The target is a DUF3060 domain-containing protein from Mycolicibacterium, possibly a single domain of it: MIRKAWGTALVAGLLTVPLTVGAPHAAAVNDDTHIVGTGITQTLDCHGGTLFVNGSGNTVTAFGTCWAVSVQGSSNTIIADTIVNDVTAYGFNQTVLFHNGDPALIDVGHQLGLGNRLNRIP

The starting design is a 63-residue minibinder: QSLKEIYKELFEEQDNFIIEKGLDGKSVKYSEFKSNPKLYEIMEKFKSFRKKFLEKIEEALKS

The predicted pose of the binder on its target:
């Protein structure tokens, strides 16, 4: 581990490592956003938090970085800039598109053909 | 009754809850009502809809 006071403790410099060995579940500590509605259109900035959308027919555009996106209902459309950890869809005919990130894509019950679309886009 | 019809009915129940509680068209930050007992009740209700959905998925995959 690289330390401010002890960063020169050299071991064959490989270890580095800083880096990828942090606390395994450092949660994003942010003000999560809950969008609730039927047929609403909303634009927001996740500020590193999780976006929850509950309802039907909602369209949400999320700027900035979202830790995760969880959509629950039917026919919701989410367009995000960056999603870090995961996208989870509970329901039917929901679309989550994002430009950046490599989140886990969890389409619950995908075997049943529920019409959800969880995709990275250019 | 098809599986899609059952799932449609479940999320219609969620929509009705949203309308009944006057939540339709609301964007709510967790910090705005984290000290409010109604936040807990609302979140628990959405969790219950999710649980019902998961149960229906399990039933469908079992058959």

The binder's short strand pairs with the target strand carrying His34 and Val36. Its first and third helices cover a surface running from target Ser56 and Gln72 past Tyr90 and Phe92 to Leu112. All structures and binding effects described here are computed, and none is measured. Each round makes a replacement in the parent sequence, the best design up to that point, and is compared with it.

Problem. Binder Asp15, in the first helix, packs on target Thr38 and hydrogen-bonds to the side chain and backbone of Ser56. What does D15N do?

Solution. Predicted affinity falls sharply. Asn15 still bonds to Ser56 but loses the backbone bond and the packing on Thr38, while binder Phe33 gains contact with target His34. In this setting, the neutral amide appears to anchor the helix less well than the carboxylate.

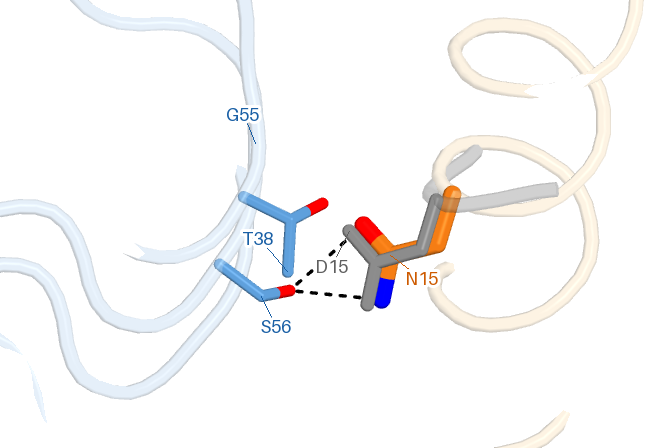
D15N, with the old side chain in gray, the new one in orange, and target Thr38, Gly55 and Ser56 in blue. Dashes in these pictures mark polar contacts in a single prediction; the description keeps to bonds found in a majority of the models.

Problem. Binder Gln14, in the same helix, hydrogen-bonds to both the side chain and backbone of target Gln72. How does Q14T fare?

Solution. The modelled interface deteriorates greatly. Thr14 has no stable contact with the target, binder Phe11 leaves Gln72, and Asp15 loses its bond to the Ser56 backbone. Threonine is polar, but probably too short to span the gap.

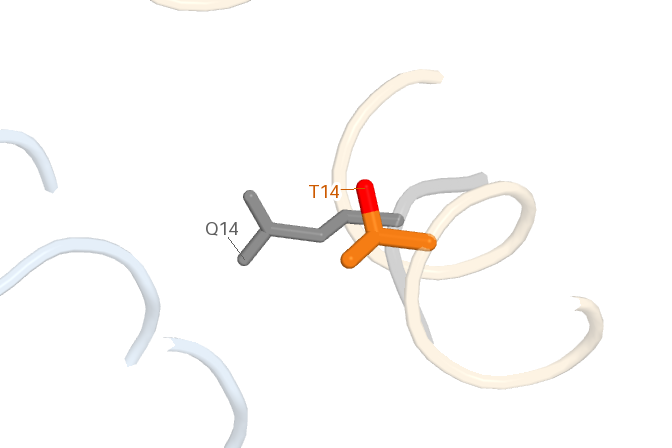
Q14T, with the old binder overlaid on the new pose and no target residue near enough to draw.

Problem. The ring of binder Phe11, also in the first helix, lies against target Gln72, Gly73 and Gly91. What follows from F11Q?

Solution. The predicted effect is strongly negative. Gln11 touches Gly73 and bonds to Ser56 and the Ser74 backbone, but binder Asp15 loses contacts and Phe53 parts from target Leu114. Glycines leave the target's backbone exposed, and the new hydrogen bonds seem a poor exchange for a flat ring covering it.

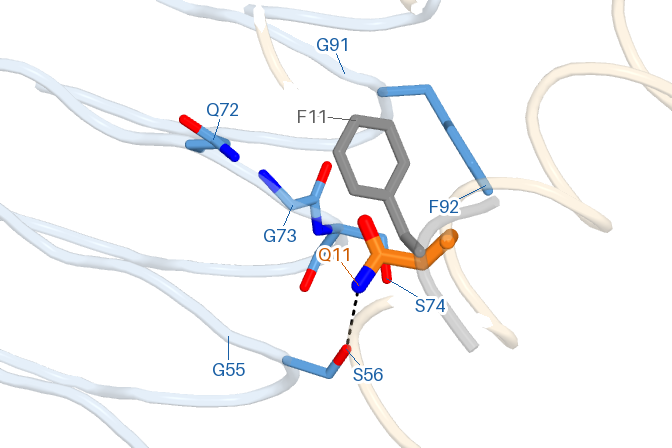
F11Q among target Ser56, Gln72, Gly73, Ser74 and Gly91.

Problem. Binder Ser31, in the second helix, hydrogen-bonds to target Asp31 through its backbone and side chain. Does S31H make a difference?

Solution. Predicted affinity stays about level, and the parent sequence is kept. His31 only grazes Asp31, while binder Phe33 picks up target His34. The serine's bonds may be worth little, as is common where water competes, or the new packing may offset their loss.

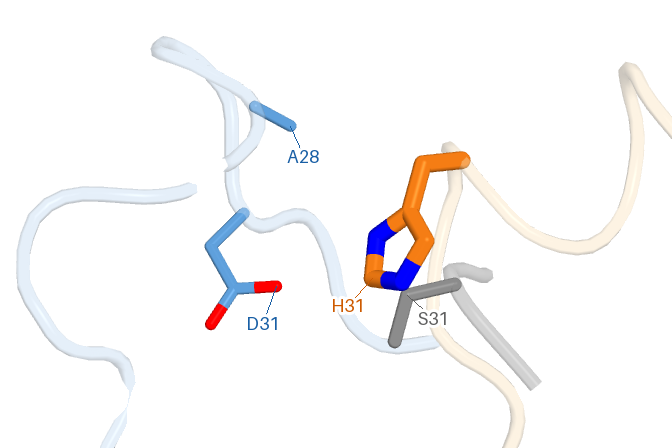
S31H beside target Ala28 and Asp31.

Problem. F11N puts a small amide where the binder's Phe11 covers target Gln72, Gly73 and Gly91. What is the result?

Solution. The modelled interface deteriorates severely. Asn11 bonds to Ser56 and Ser74 but gives up the ring's packing, and binder Asp15 and Asp24 both lose contacts with target Thr38. As with glutamine, polar bonds apparently cannot stand in for a broad surface.

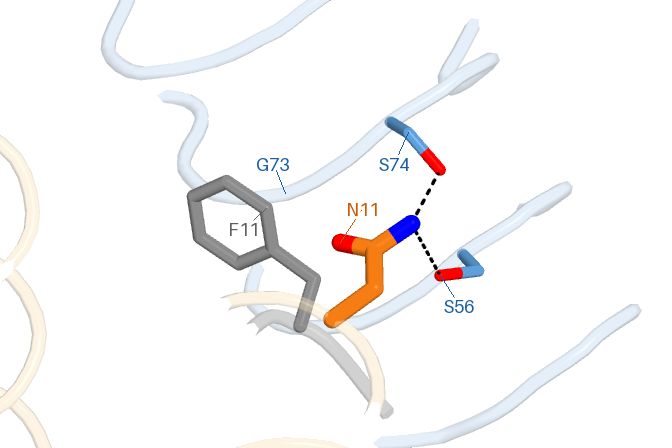
F11N near target Ser56, Gly73 and Ser74, with the old binder overlaid on the new pose.

Problem. From the third helix, binder Arg50 hydrogen-bonds to target Gln72 and rests on Tyr90. What happens with R50I?

Solution. Predicted affinity falls a long way. Ile50 merely brushes Asn54 and Gln72. The first helix shifts its contacts too: Lys4 and Tyr7 find new partners, while Gln14 and Asp15 lose hydrogen bonds. A short, branched side chain probably lacks the reach to lie across Gln72 and Tyr90.

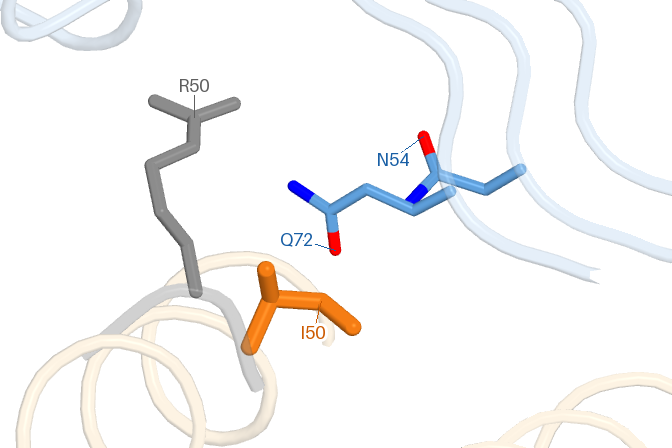
R50I near target Asn54 and Gln72, with the old binder overlaid on the new pose.

Problem. Val28, in the binder's strand, pairs backbone to backbone with target His34. What comes of V28I?

Solution. The modelled interface improves, and V28I enters the parent sequence. Ile28 keeps the pairing, and binder Phe33 packs on His34. Isoleucine suits a strand, and its extra carbon may firm up local packing. However, the Phe33 contact also appears in unsuccessful variants, so it cannot explain the gain alone.

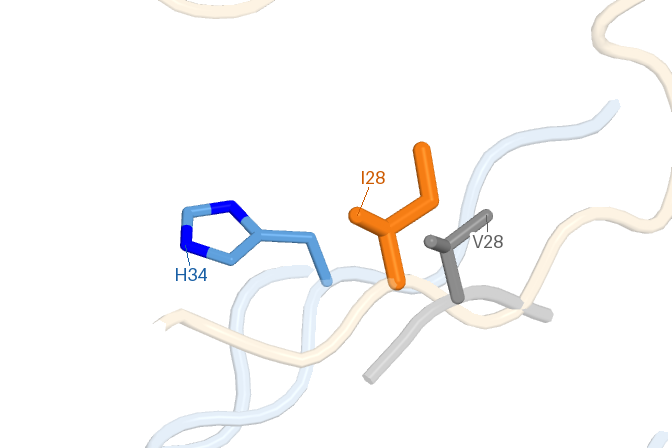
V28I opposite target His34.

Problem. Binder Arg50 bonds to target Gln72 and packs on Tyr90. How does R50K compare?

Solution. The predicted effect is roughly neutral, so arginine stays. Lys50 packs on both Gln72 and Tyr90 without the hydrogen bond. Together with the isoleucine round, this suggests that length, and perhaps positive charge, matters more than that bond.

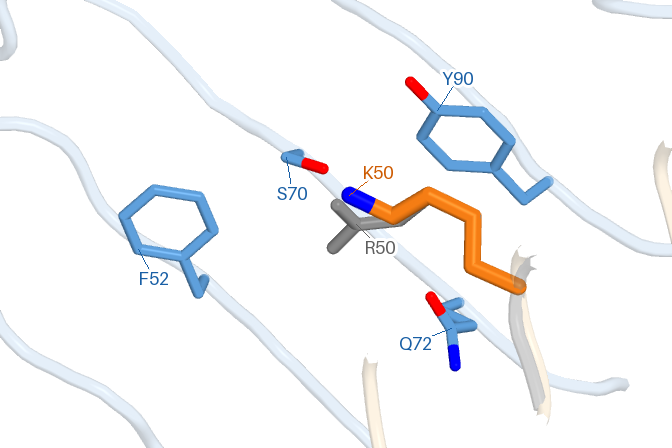
R50K with target Phe52, Ser70, Gln72 and Tyr90.

Problem. Leu23, in the loop before the binder's strand, packs on target Val36. What does L23R bring?

Solution. Predicted affinity falls. Arg23 finds no lasting partner, and neighbouring Asp24 loses its packing on target Gly37 and its bonds to Thr38. Leucine's nonpolar contact with valine probably holds this loop in place.

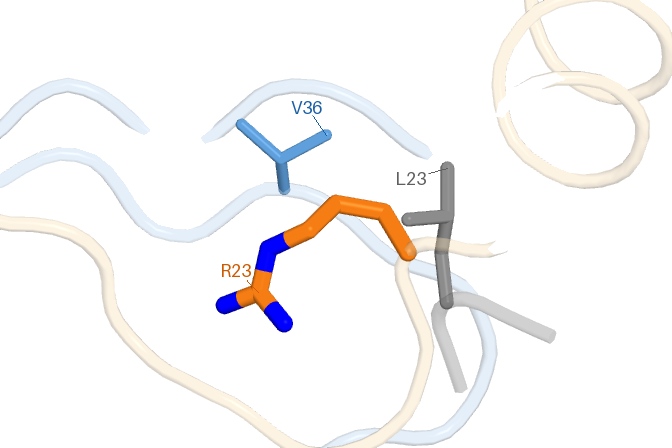
L23R beside target Val36.

Problem. Lys26, in the binder's strand, shares a backbone hydrogen bond with target Val36. What is the effect of K26Y?

Solution. The modelled interface deteriorates. Tyr26 keeps the same bond and adds nothing, so the contacts do not explain the decline. Losing a positive charge or adding exposed bulk might contribute.

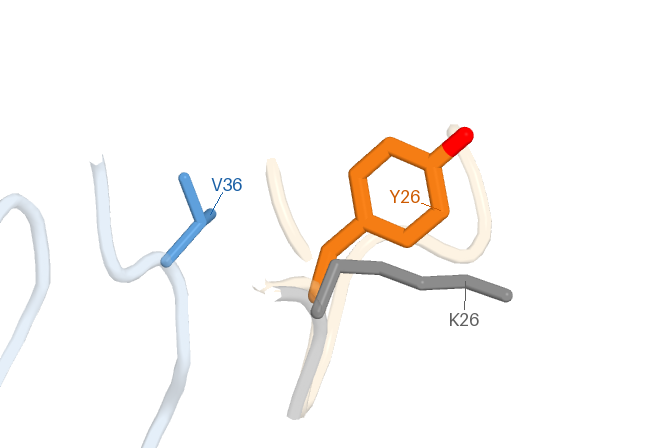
K26Y opposite target Val36.

Problem. Binder Ala60, near the end of the third helix, touches target Leu112. Where does A60L lead?

Solution. Predicted affinity is essentially unchanged, and alanine is retained. Leu60 touches the same Leu112 and nothing more. At this edge of the interface, extra bulk seems to have no pocket to fill.

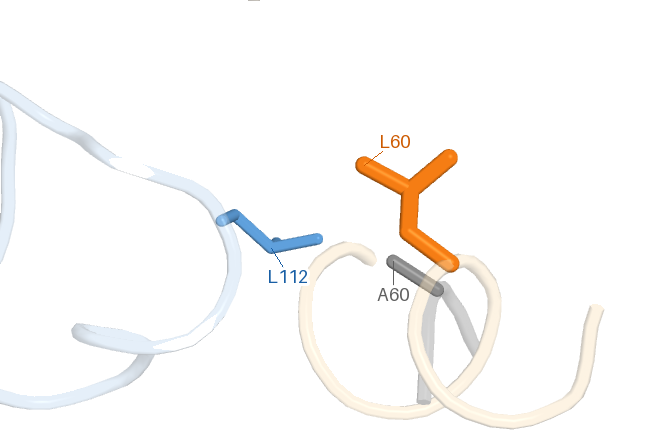
A60L beside target Leu112.

Problem. In the current parent sequence, binder Phe11 packs on target Gln72, Gly73, Gly91 and Phe92. What does F11L do?

Solution. The predicted effect is heavily negative. Leu11 holds Gly73, Gly91 and Phe92 but misses Gln72. Binder Asp15 and Asp24 lose contacts with target Thr38, and Ala60 leaves Leu112. Since leucine fares badly alongside both amides, the position seems to need the ring's size and flatness as well as its nonpolar character.

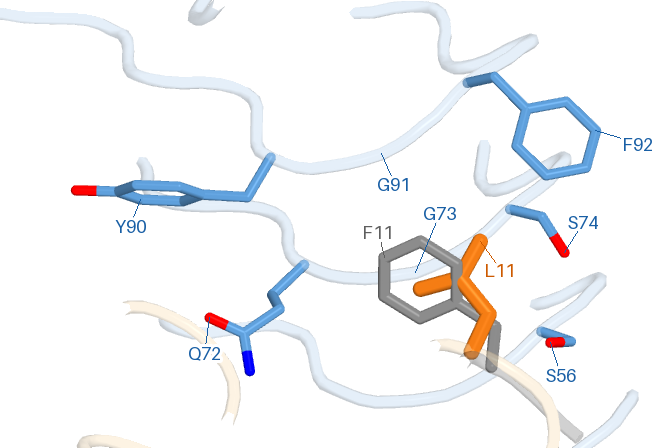
F11L among target Gln72, Gly73, Tyr90, Gly91 and Phe92.

Problem. Binder Tyr7, in the first helix, began against target Leu112 and Leu114 but now packs on Phe92. How does Y7A turn out?

Solution. Predicted affinity rises, and Y7A joins V28I in the parent sequence. Ala7 still touches Phe92, although binder Ala60 loses target Leu112. The contacts give no clear reason for the gain. Alanine favors helices, and its small size may let this one settle more comfortably against the target.

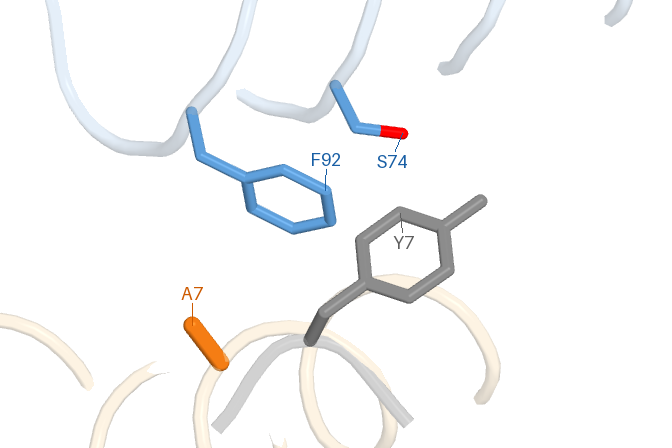
Y7A near target Ser74 and Phe92.

Problem. Binder Gln14 bonds to the side chain and backbone of target Gln72. What follows from Q14L?

Solution. The predicted effect is negative. Leu14 packs on Gln72, while binder Arg50 trades its packing on that residue for a backbone hydrogen bond. Leucine reaches the target where threonine does not, but its side chain cannot hydrogen-bond, which suggests that both length and polarity count.

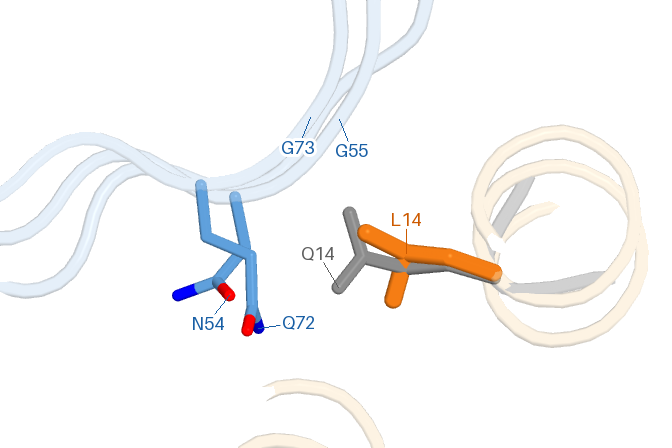
Q14L with target Asn54, Gly55, Gln72 and Gly73.

Problem. Binder Asp15 still packs on target Thr38 and bonds to the side chain and backbone of Ser56. What does D15N do in a parent sequence carrying Y7A/V28I?

Solution. This time the modelled interface improves, and D15N is carried forward. Asn15 again bonds to Ser56 without the backbone bond, but now keeps its packing on Thr38. Binder Ile18 loses target Gly37. The intervening replacements may seat the helix so that a neutral amide fits, though which of them matters is unresolved.

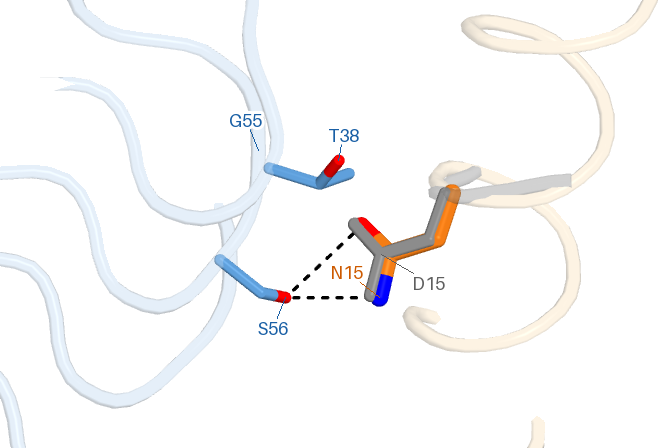
D15N with target Thr38, Gly55 and Ser56.

Problem. With Y7A/D15N/V28I in place, binder Gln14 retains its bonds to target Gln72. How does Q14T fare here?

Solution. Once more, predicted affinity falls steeply. Thr14 makes no dependable contact. Binder Phe46 and Phe49 gain packing on Gln72, but Phe11 leaves it, Asn15 leaves target Thr38, and Leu3 leaves Leu114. Glutamine's reach seems to help position the whole first helix in both backgrounds.

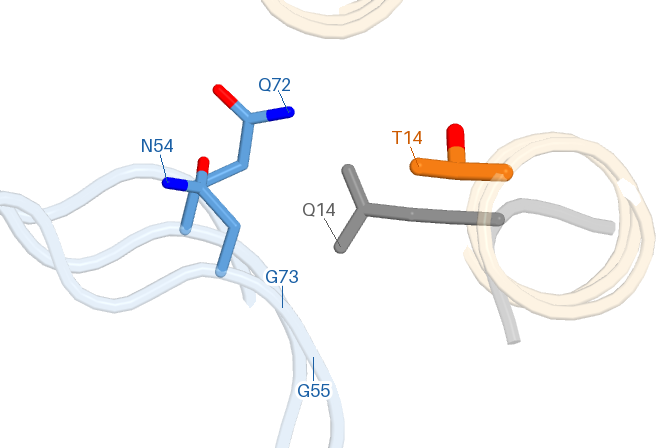
Q14T near target Asn54, Gly55, Gln72 and Gly73.

The best design overall carries Y7A/D15N/V28I. Its modelled interface is confidently predicted and greatly improved over the start. Its sequence is: QSLKEIAKELFEEQNNFIIEKGLDGKSIKYSEFKSNPKLYEIMEKFKSFRKKFLEKIEEALKS

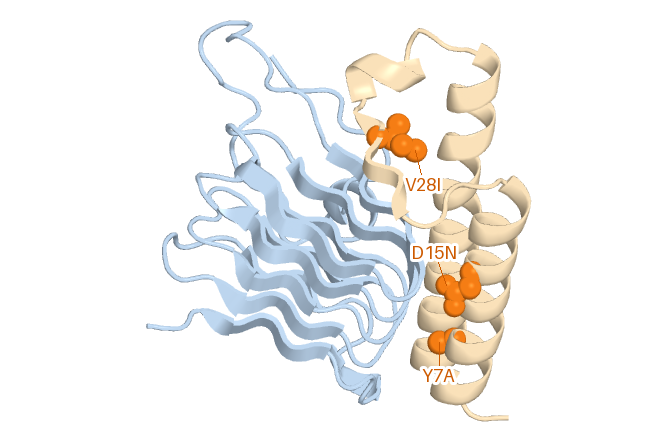
The final complex, with the target in pale blue, the binder in pale orange, and the side chains that differ from the start as orange spheres.

The predictions favor a binder that surrounds target Gln72 and covers the glycines nearby. That calls for an aromatic ring at binder position 11, glutamine's long amide at 14, and a long basic side chain at 50, either arginine or lysine, lying on target Tyr90. Along the paired strand, they favor intact backbone bonds to target His34 and Val36, with leucine at binder position 23, lysine over tyrosine at 26, and isoleucine over valine at 28. Binder Phe46, Phe53, Leu54, Ile57 and Leu61 supply further nonpolar packing, though no round tests them.

Alanine is preferred to tyrosine at position 7, and asparagine to aspartate at 15 only in the Y7A/V28I background. Positions 31 and 60 tolerate the replacements tried. The predictions argue against amides or leucine at 11, threonine or leucine at 14, a short branched side chain at 50, and arginine at 23. They also show that a replacement's computed effect can reverse once the rest of the binder changes.